Q: What is the target?

A: It is an Lcl C-terminal domain-containing protein from Vitreoscilla filiformis, possibly just one domain of it.

Q: The target sequence is: MLLGGGAVQAQAPEQSEASRFVYSASGDAVTDTKTGRTWRRCSAGQTWNGNSCIGSMALFTHDQAIAYAQTQAGWRLPTARELGSLVDRTRSKPAINVTAFPNTSSTGYWTSSTLVGYPDYAWSVYFFVGYVNASARSTNRLHVRLVR

The starting minibinder, 93 residues long, is: MVKVTVFDDDDDDDGDDPSTRTAYVDVESARPVELDEFDDFDAYEVTAYDADGEELDGVFLILVDPDNGDALVLTRSDDGLWYAQPFPAEALQ

Predicted starting complex, target first:
Amino acid sequence: MLLGGGAVQAQAPEQSEASRFVYSASGDAVTDTKTGRTWRRCSAGQTWNGNSCIGSMALFTHDQAIAYAQTQAGWRLPTARELGSLVDRTRSKPAINVTAFPNTSSTGYWTSSTLVGYPDYAWSVYFFVGYVNASARSTNRLHVRLVR
Amino acid sequence: MVKVTVFDDDDDDDGDDPSTRTAYVDVESARPVELDEFDDFDAYEVTAYDADGEELDGVFLILVDPDNGDALVLTRSDDGLWYAQPFPAEALQ
């Protein structure tokens, strides 16, 4: 037998809800097995302390969010579809798995997705009940969660 | 009627933008609803139509911020997410 899939039985004790989200070795990133995307666990401005996301969440205009993401090698601003996939309708305020994403704001997070015909707007995801909002790029200041 | 853009995710291509369609909201159909997930807003359910005058299926909501009167129209797509966009508050007068 080839070493298929590596140590495929290594995951036995962490089943149930936690099996969707697989943490990196450092614990500061998480892979969503439902989509195959890897996320920073902390919102921009926060720091992973080994156990949780601490510090103040930064707020950005859309252009500032794009510029910030460009400083983060290997990471990018998510699309609306990608960020919306984190919405967990079994929760509210915020509507997200807060074990995987500690201290996530219940307010808006920018995406890279734009509105055709509406250049002053970009899509954002608001997590208090989980919805996608057309947010004004220059006047709204929203949070960022990076993806790869 | 008020022309709005309906956003949904019914195609799965590599584009990052939701698909869009045009809808026409009948503001005269508005009726108050109580929705726990939007308890900070005055919420109204409305009827909307396509360009051919056919009533659209699905839920269309108008949310009004009671503090400043700003309004959003929300539609729910097949992916189960609400899509919100500004709605002209003066149309509710």

Where do they meet?

A: The binder's sixth strand pairs with the target's backbone at Val132 and Ala134. Nearby lie the target's aromatic Tyr121, Trp123 and Tyr131, a helix carrying Arg81, and a loop carrying Arg89. All structures and binding outcomes here are computational predictions, and none has been measured.

Q: The starting design is the reference until a candidate outranks it. What does the replacement F7M do? Binder Phe7, in the first strand, rests against the target's Leu115 and Trp123.

A: The candidate ranks about the same, so the reference stays. Met7 only grazes target Arg81, and binder Ala84 loses target Tyr131, but binder Gln85 now reaches target Leu115. The Phe7 ring appears dispensable.

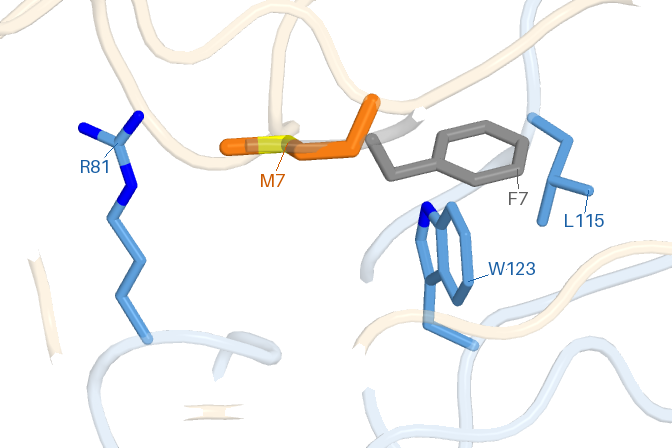
F7M beside target Arg81, Leu115 and Trp123, with the old side chain gray, the new one orange and target residues blue. The close-ups each come from a single predicted structure, whose polar contacts are dashed; the description keeps to bonds found in a majority of the models.

Q: What about L72P, in the binder's fifth strand, where Leu72 just brushes target Asn133?

A: It ranks worse, and the model cannot place the binder with confidence. Proline lacks a backbone NH and fits poorly within strands, so the cost probably lies in the binder's fold.

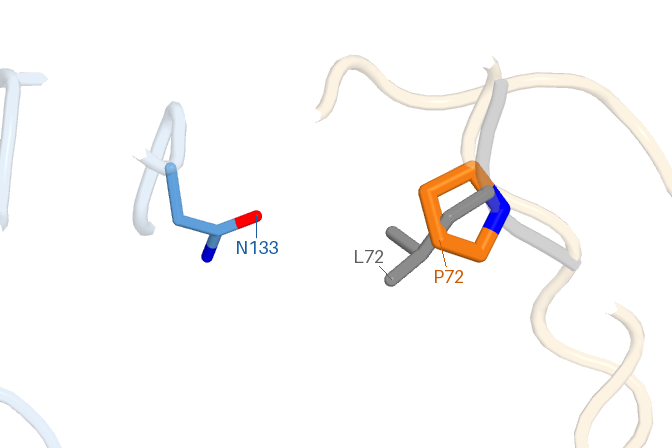
L72P laid onto the earlier design's pose, near target Asn133.

Q: Binder Tyr83, on the pairing strand, lies against target Trp123 and Val132. How does Y83H fare?

A: By the model, this candidate is less likely to bind, and its position is uncertain. Histidine is smaller and more polar, so it probably covers that hydrophobic patch less well.

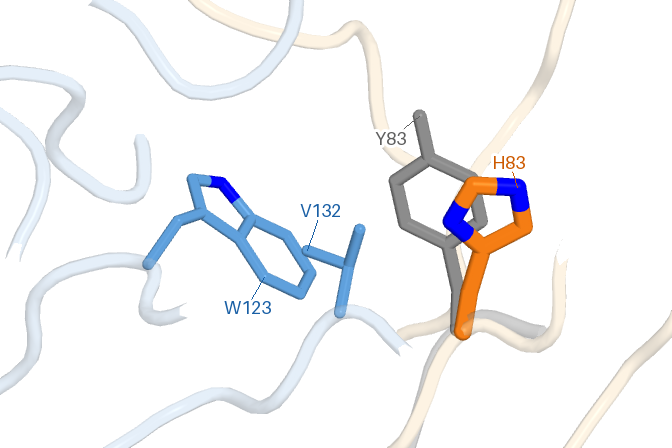
Y83H with target Trp123 and Val132.

Q: Thr5, in the binder's first strand, hydrogen-bonds to target Tyr118. What happens with T5P?

A: The candidate ranks better and becomes the reference. Pro5 packs against Tyr118 in place of the hydrogen bond. Proline rings often sit well on aromatic ones, which may be worth more than a polar contact that competes with water.

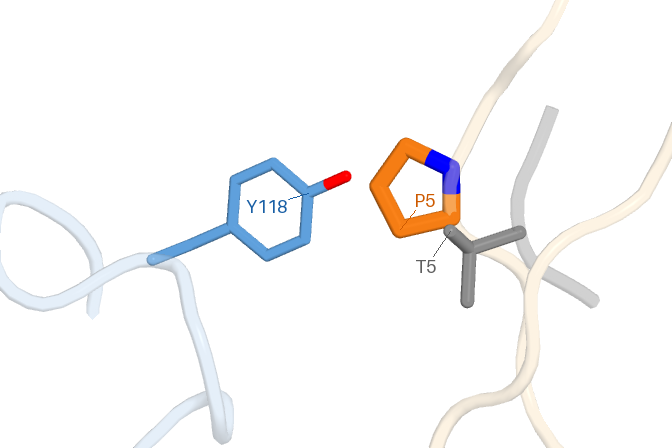
T5P with target Tyr118.

Q: Consider D17E, L72I and P86Y together. In the binder, loop residue Asp17 touches and hydrogen-bonds to target Ser113, Leu72 grazes target Tyr131 and Asn133, and Pro86 lies against target Tyr121.

A: This ranks far worse, with no reliable placement. The longer glutamate might overshoot Ser113, or tyrosine might crowd Tyr121, but the effects cannot be separated.

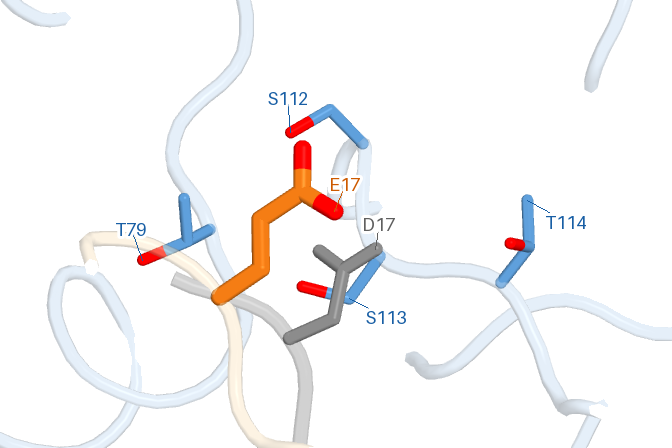
D17E with target Thr79, Ser112, Ser113 and Thr114.

Q: And G80D, W82I and A84L, all on the pairing strand? Gly80 lightly touches target Arg89, Trp82 makes backbone hydrogen bonding with target Val132, and Ala84 pairs with target Val132 and Ala134 while touching Tyr131.

A: The model finds this candidate far less likely to bind and settles on no clear arrangement. Larger side chains at 80 and 84 could hold the backbones apart, though losing the tryptophan could matter as much.

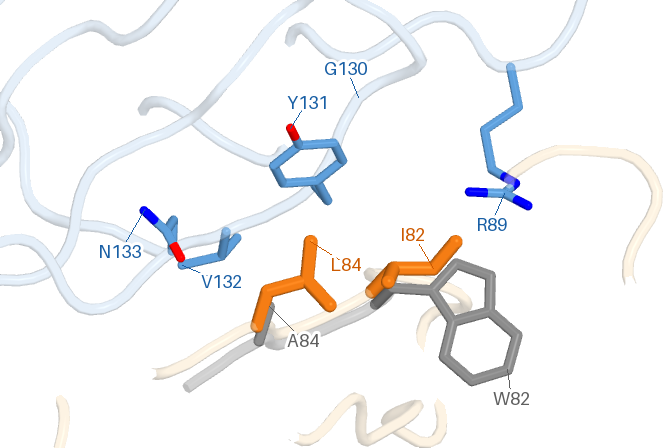
A84L and W82I with target Arg89, Tyr131, Val132 and Asn133.

Q: What does Y83H do now that the reference carries Pro5? Tyr83 still contacts target Trp123 and Val132.

A: Again it ranks worse, without a trustworthy docking position. Pro5 evidently does not make up for the tyrosine.

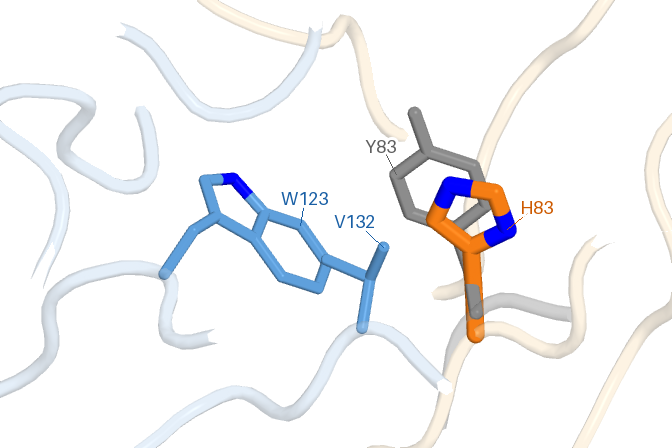
Y83H in the Pro5 design, with target Trp123 and Val132.

Q: Binder Gln85, also on the pairing strand, sits against target Trp123 and Ala134. What comes of Q85L?

A: The candidate is far more likely to bind, by the model, and takes over as the reference. Leu85 touches the same residues. The likely gain is chemical fit: a hydrocarbon side chain suits these nonpolar neighbours, whereas an amide gives up water to sit there.

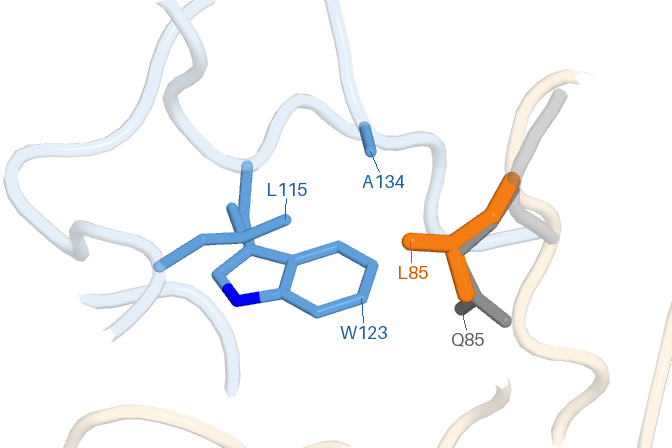
Q85L with target Leu115, Trp123 and Ala134.

Q: In a binder loop, Phe38 leans on target Val129. How does F38Y compare?

A: It ranks far worse. Tyr38 keeps Val129 and adds target Arg89, while binder Asp40 loses contact with target Phe128. The hydroxyl may lack a good partner or nudge the loop, but the contacts do not fully explain so large a drop.

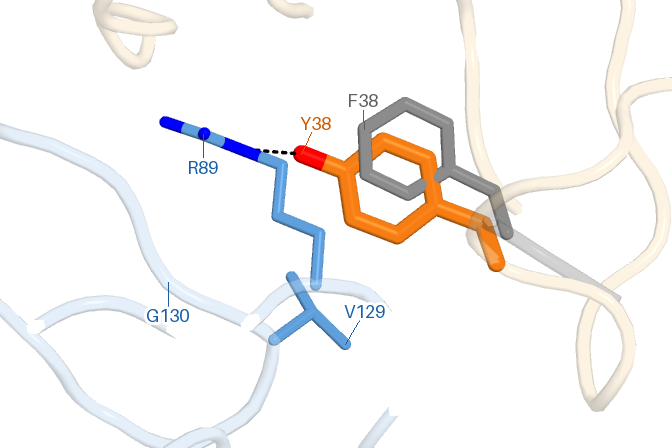
F38Y with target Arg89, Val129 and Gly130, the old binder laid onto the new pose.

Q: Nearby, binder Asp40 forms a salt bridge with target Lys93 and touches target Phe128. What about D40V?

A: This one is far less likely to bind, by the model. Val40 keeps Phe128 but cannot pair with the lysine. Elsewhere, binder Pro5, Asp17 and Pro18 lose packing on target Tyr118, Ser113 and Ala80, respectively, while binder Leu74 gains target Tyr131 and binder Trp82 gains target Arg89. The salt bridge may help seat the whole binder.

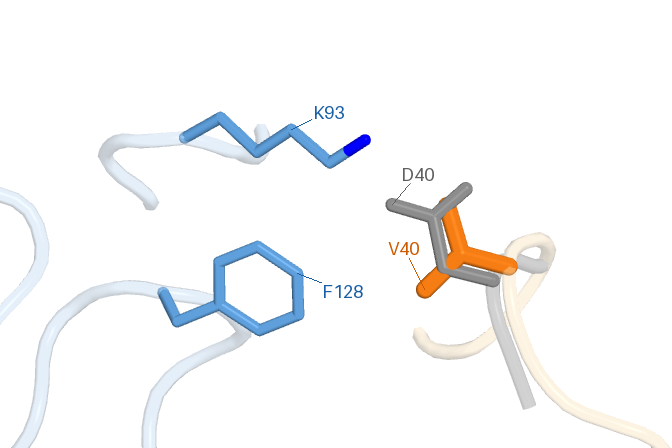
D40V with target Lys93 and Phe128, the old binder laid onto the new pose.

Q: Take E37D, L81F and Y83I together. Binder loop residue Glu37 forms a salt bridge with target Arg89, Leu81 nestles against target Gly84 and Val87, and Tyr83 covers target Trp123 and Val132.

A: The candidate ranks far worse, and the binder shifts. Asp37 touches Arg89 without the bridge, Phe81 meets target Arg81 and Gly84, and Ile83 keeps the same neighbours. Despite new contacts elsewhere, binder Ala84 loses its backbone bond to target Ala134, and binder Pro5 leaves target Tyr118. Reshaped side chains may disturb the strand pairing, though no single replacement can be blamed.

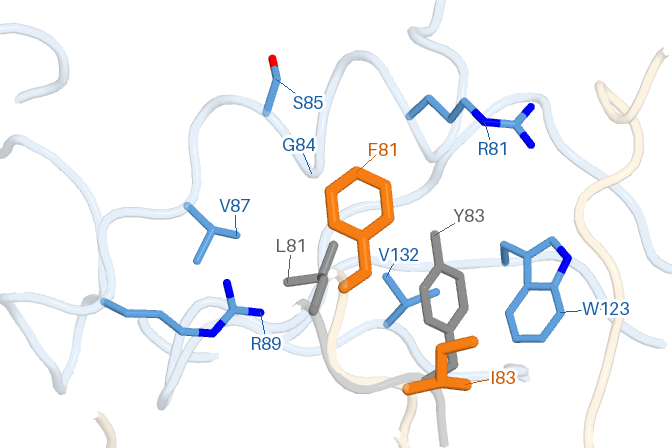
L81F and Y83I with target Arg81, Gly84, Val87, Trp123 and Val132.

Q: Arg76, in the binder's fifth strand, sits close to the similarly charged target Arg89. What does R76K do?

A: The ranking is essentially unchanged. Lys76 has no consistent target contact, while binder Asp16 comes near target Glu82, another like-charge pair. The effects may cancel, or the original repulsion may be mild.

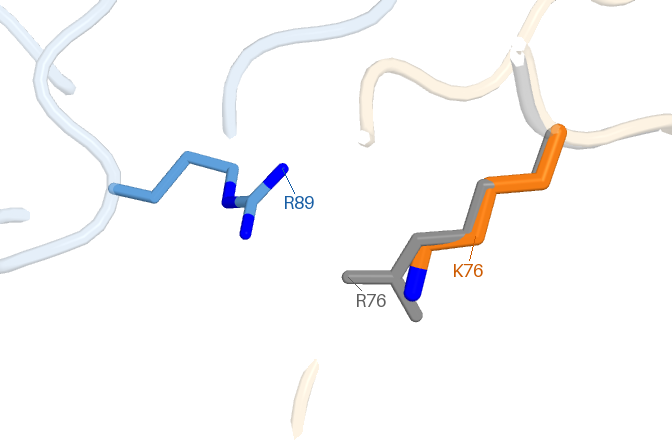
R76K with target Arg89.

Q: What about E37D alone, given Glu37's salt bridge to target Arg89?

A: It ranks level with the reference. The shorter Asp37 drops the bridge and rests on target Val129. That bridge seems to add little, which suggests the earlier triple's loss involves L81F, Y83I or both.

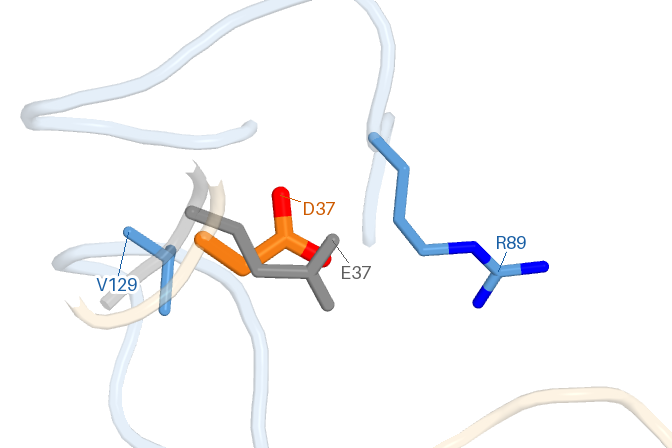
E37D with target Arg89 and Val129.

Q: And E37R, which reverses the charge of that same partner of target Arg89?

A: By the model, it is about as likely to bind, so the reference stands. Arg37 hydrogen-bonds to the target's backbone at Arg89, Arg91 and Val129, and lies along Arg89 and Val129. These contacts may offset the lost charge pairing.

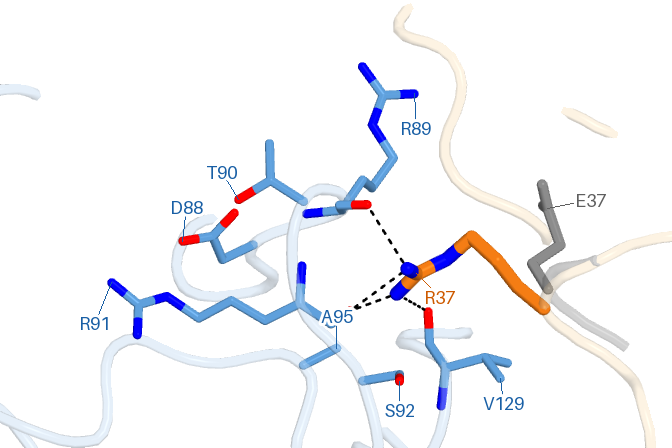
E37R with target Arg89, Arg91 and Val129.

Q: Binder Pro86 rests on target Tyr121. How does P86D fare?

A: It ranks far worse, and no dependable complex emerges. Aspartate puts a charge where a nonpolar ring meets the tyrosine, and frees a backbone that proline restrains. Either could contribute.

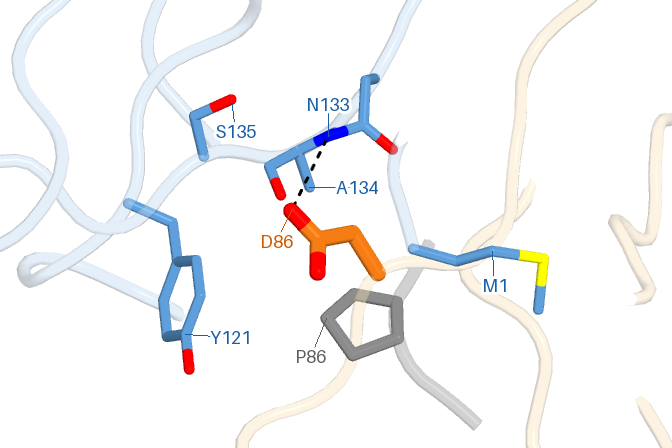
P86D with target Tyr121, Asn133, Ala134 and Ser135.

Q: Binder Trp82 pairs with target Val132 through its backbone. What happens with W82R?

A: The model rates it far less likely to bind and leaves its placement unresolved. Arginine could make the same backbone bonds, so the contacts do not explain this. Target Arg89 might repel it, or the tryptophan might support the binder's own structure.

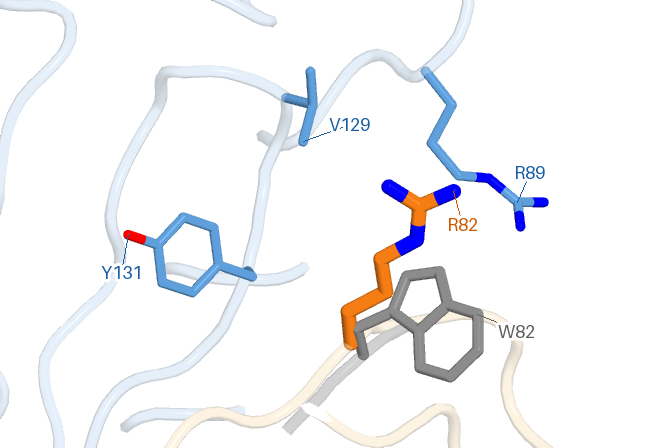
W82R with target Arg89, Val129 and Tyr131.

Q: Binder loop residue Pro18 touches target Ala80 and Trp123, and its backbone hydrogen-bonds to Trp123. What about P18I?

A: This candidate ranks worse. Ile18 still touches Trp123 but loses Ala80 and the hydrogen bond. Binder Asp17 also stops packing on target Ser113, while binder Asp16 gains a backbone bond to target Thr114. Proline probably holds the loop in a shape that fits.

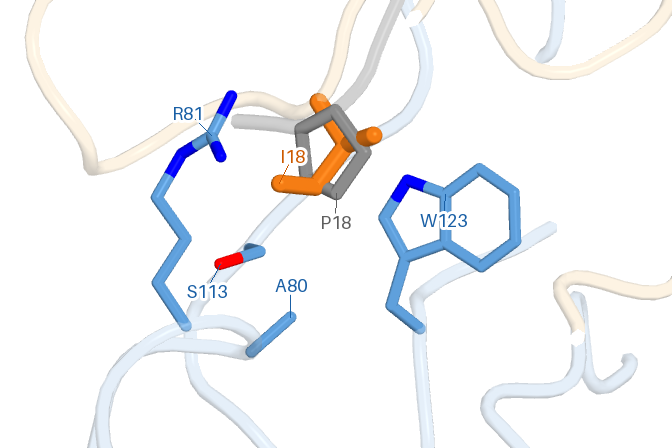
P18I with target Ala80, Arg81, Ser113 and Trp123.

Q: How do D13P, S19A and L74F do together? Binder Asp13 and Ser19 are in a loop and Leu74 is in the fifth strand, and none has a lasting target contact.

A: The candidate ranks better and becomes the reference. The backbones of binder Pro13 and Gly15 now hydrogen-bond to target Arg81, and Phe74 reaches target Tyr131. Ala19 makes no steady contact, and binder Ala84 loses target Asn133. A stiffer loop and aromatic packing are both plausible reasons, but no replacement is isolated.

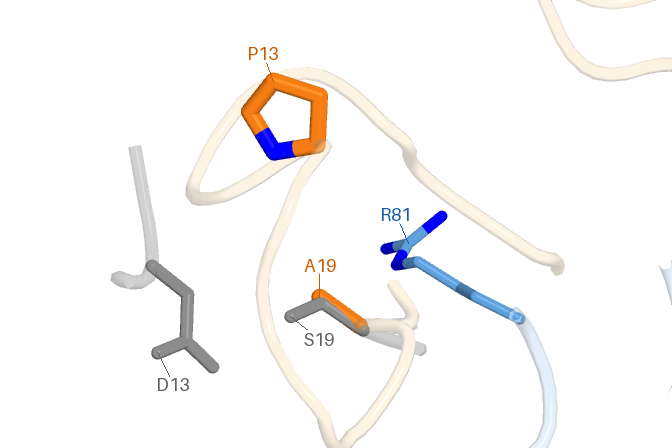
D13P and S19A with target Arg81, the old binder laid onto the new pose.

Q: Which design is best overall?

A: That last candidate, carrying T5P, D13P, S19A, L74F and Q85L. It ranks far better than the start, and its interface is predicted with confidence.

Its sequence is: MVKVPVFDDDDDPDGDDPATRTAYVDVESARPVELDEFDDFDAYEVTAYDADGEELDGVFLILVDPDNGDALVFTRSDDGLWYALPFPAEALQ

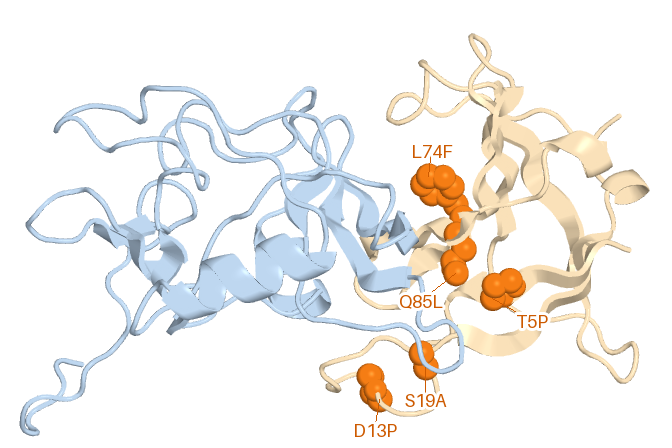
The final complex, target pale blue and binder pale orange, with side chains that differ from the start as orange spheres.

Q: What does this target want from a binder?

A: The predictions favor a strand whose positions 82 and 84 pair with the backbone of target Val132 and Ala134, with hydrophobic cover around target Trp123. Binder Leu85 gives the largest predicted gain, and Tyr83 and Trp82 are worth keeping. So are Gly80, Leu81 and Ala84, though they are only varied in combinations.

Around that strand, the model favors binder prolines against target aromatics: Pro5 on Tyr118, Pro18 on Trp123 and Pro86 on Tyr121. It also prefers binder Phe38 on target Val129 and acidic Asp40 facing target Lys93. Binder Phe74 on target Tyr131 and loop backbone bonds to target Arg81 have support only as a package. Binder positions 7, 37 and 76 tolerate the replacements tried.

The predictions argue against histidine at binder position 83, arginine at 82, aspartate at 86, proline at 72, isoleucine at 18, tyrosine at 38 and valine at 40.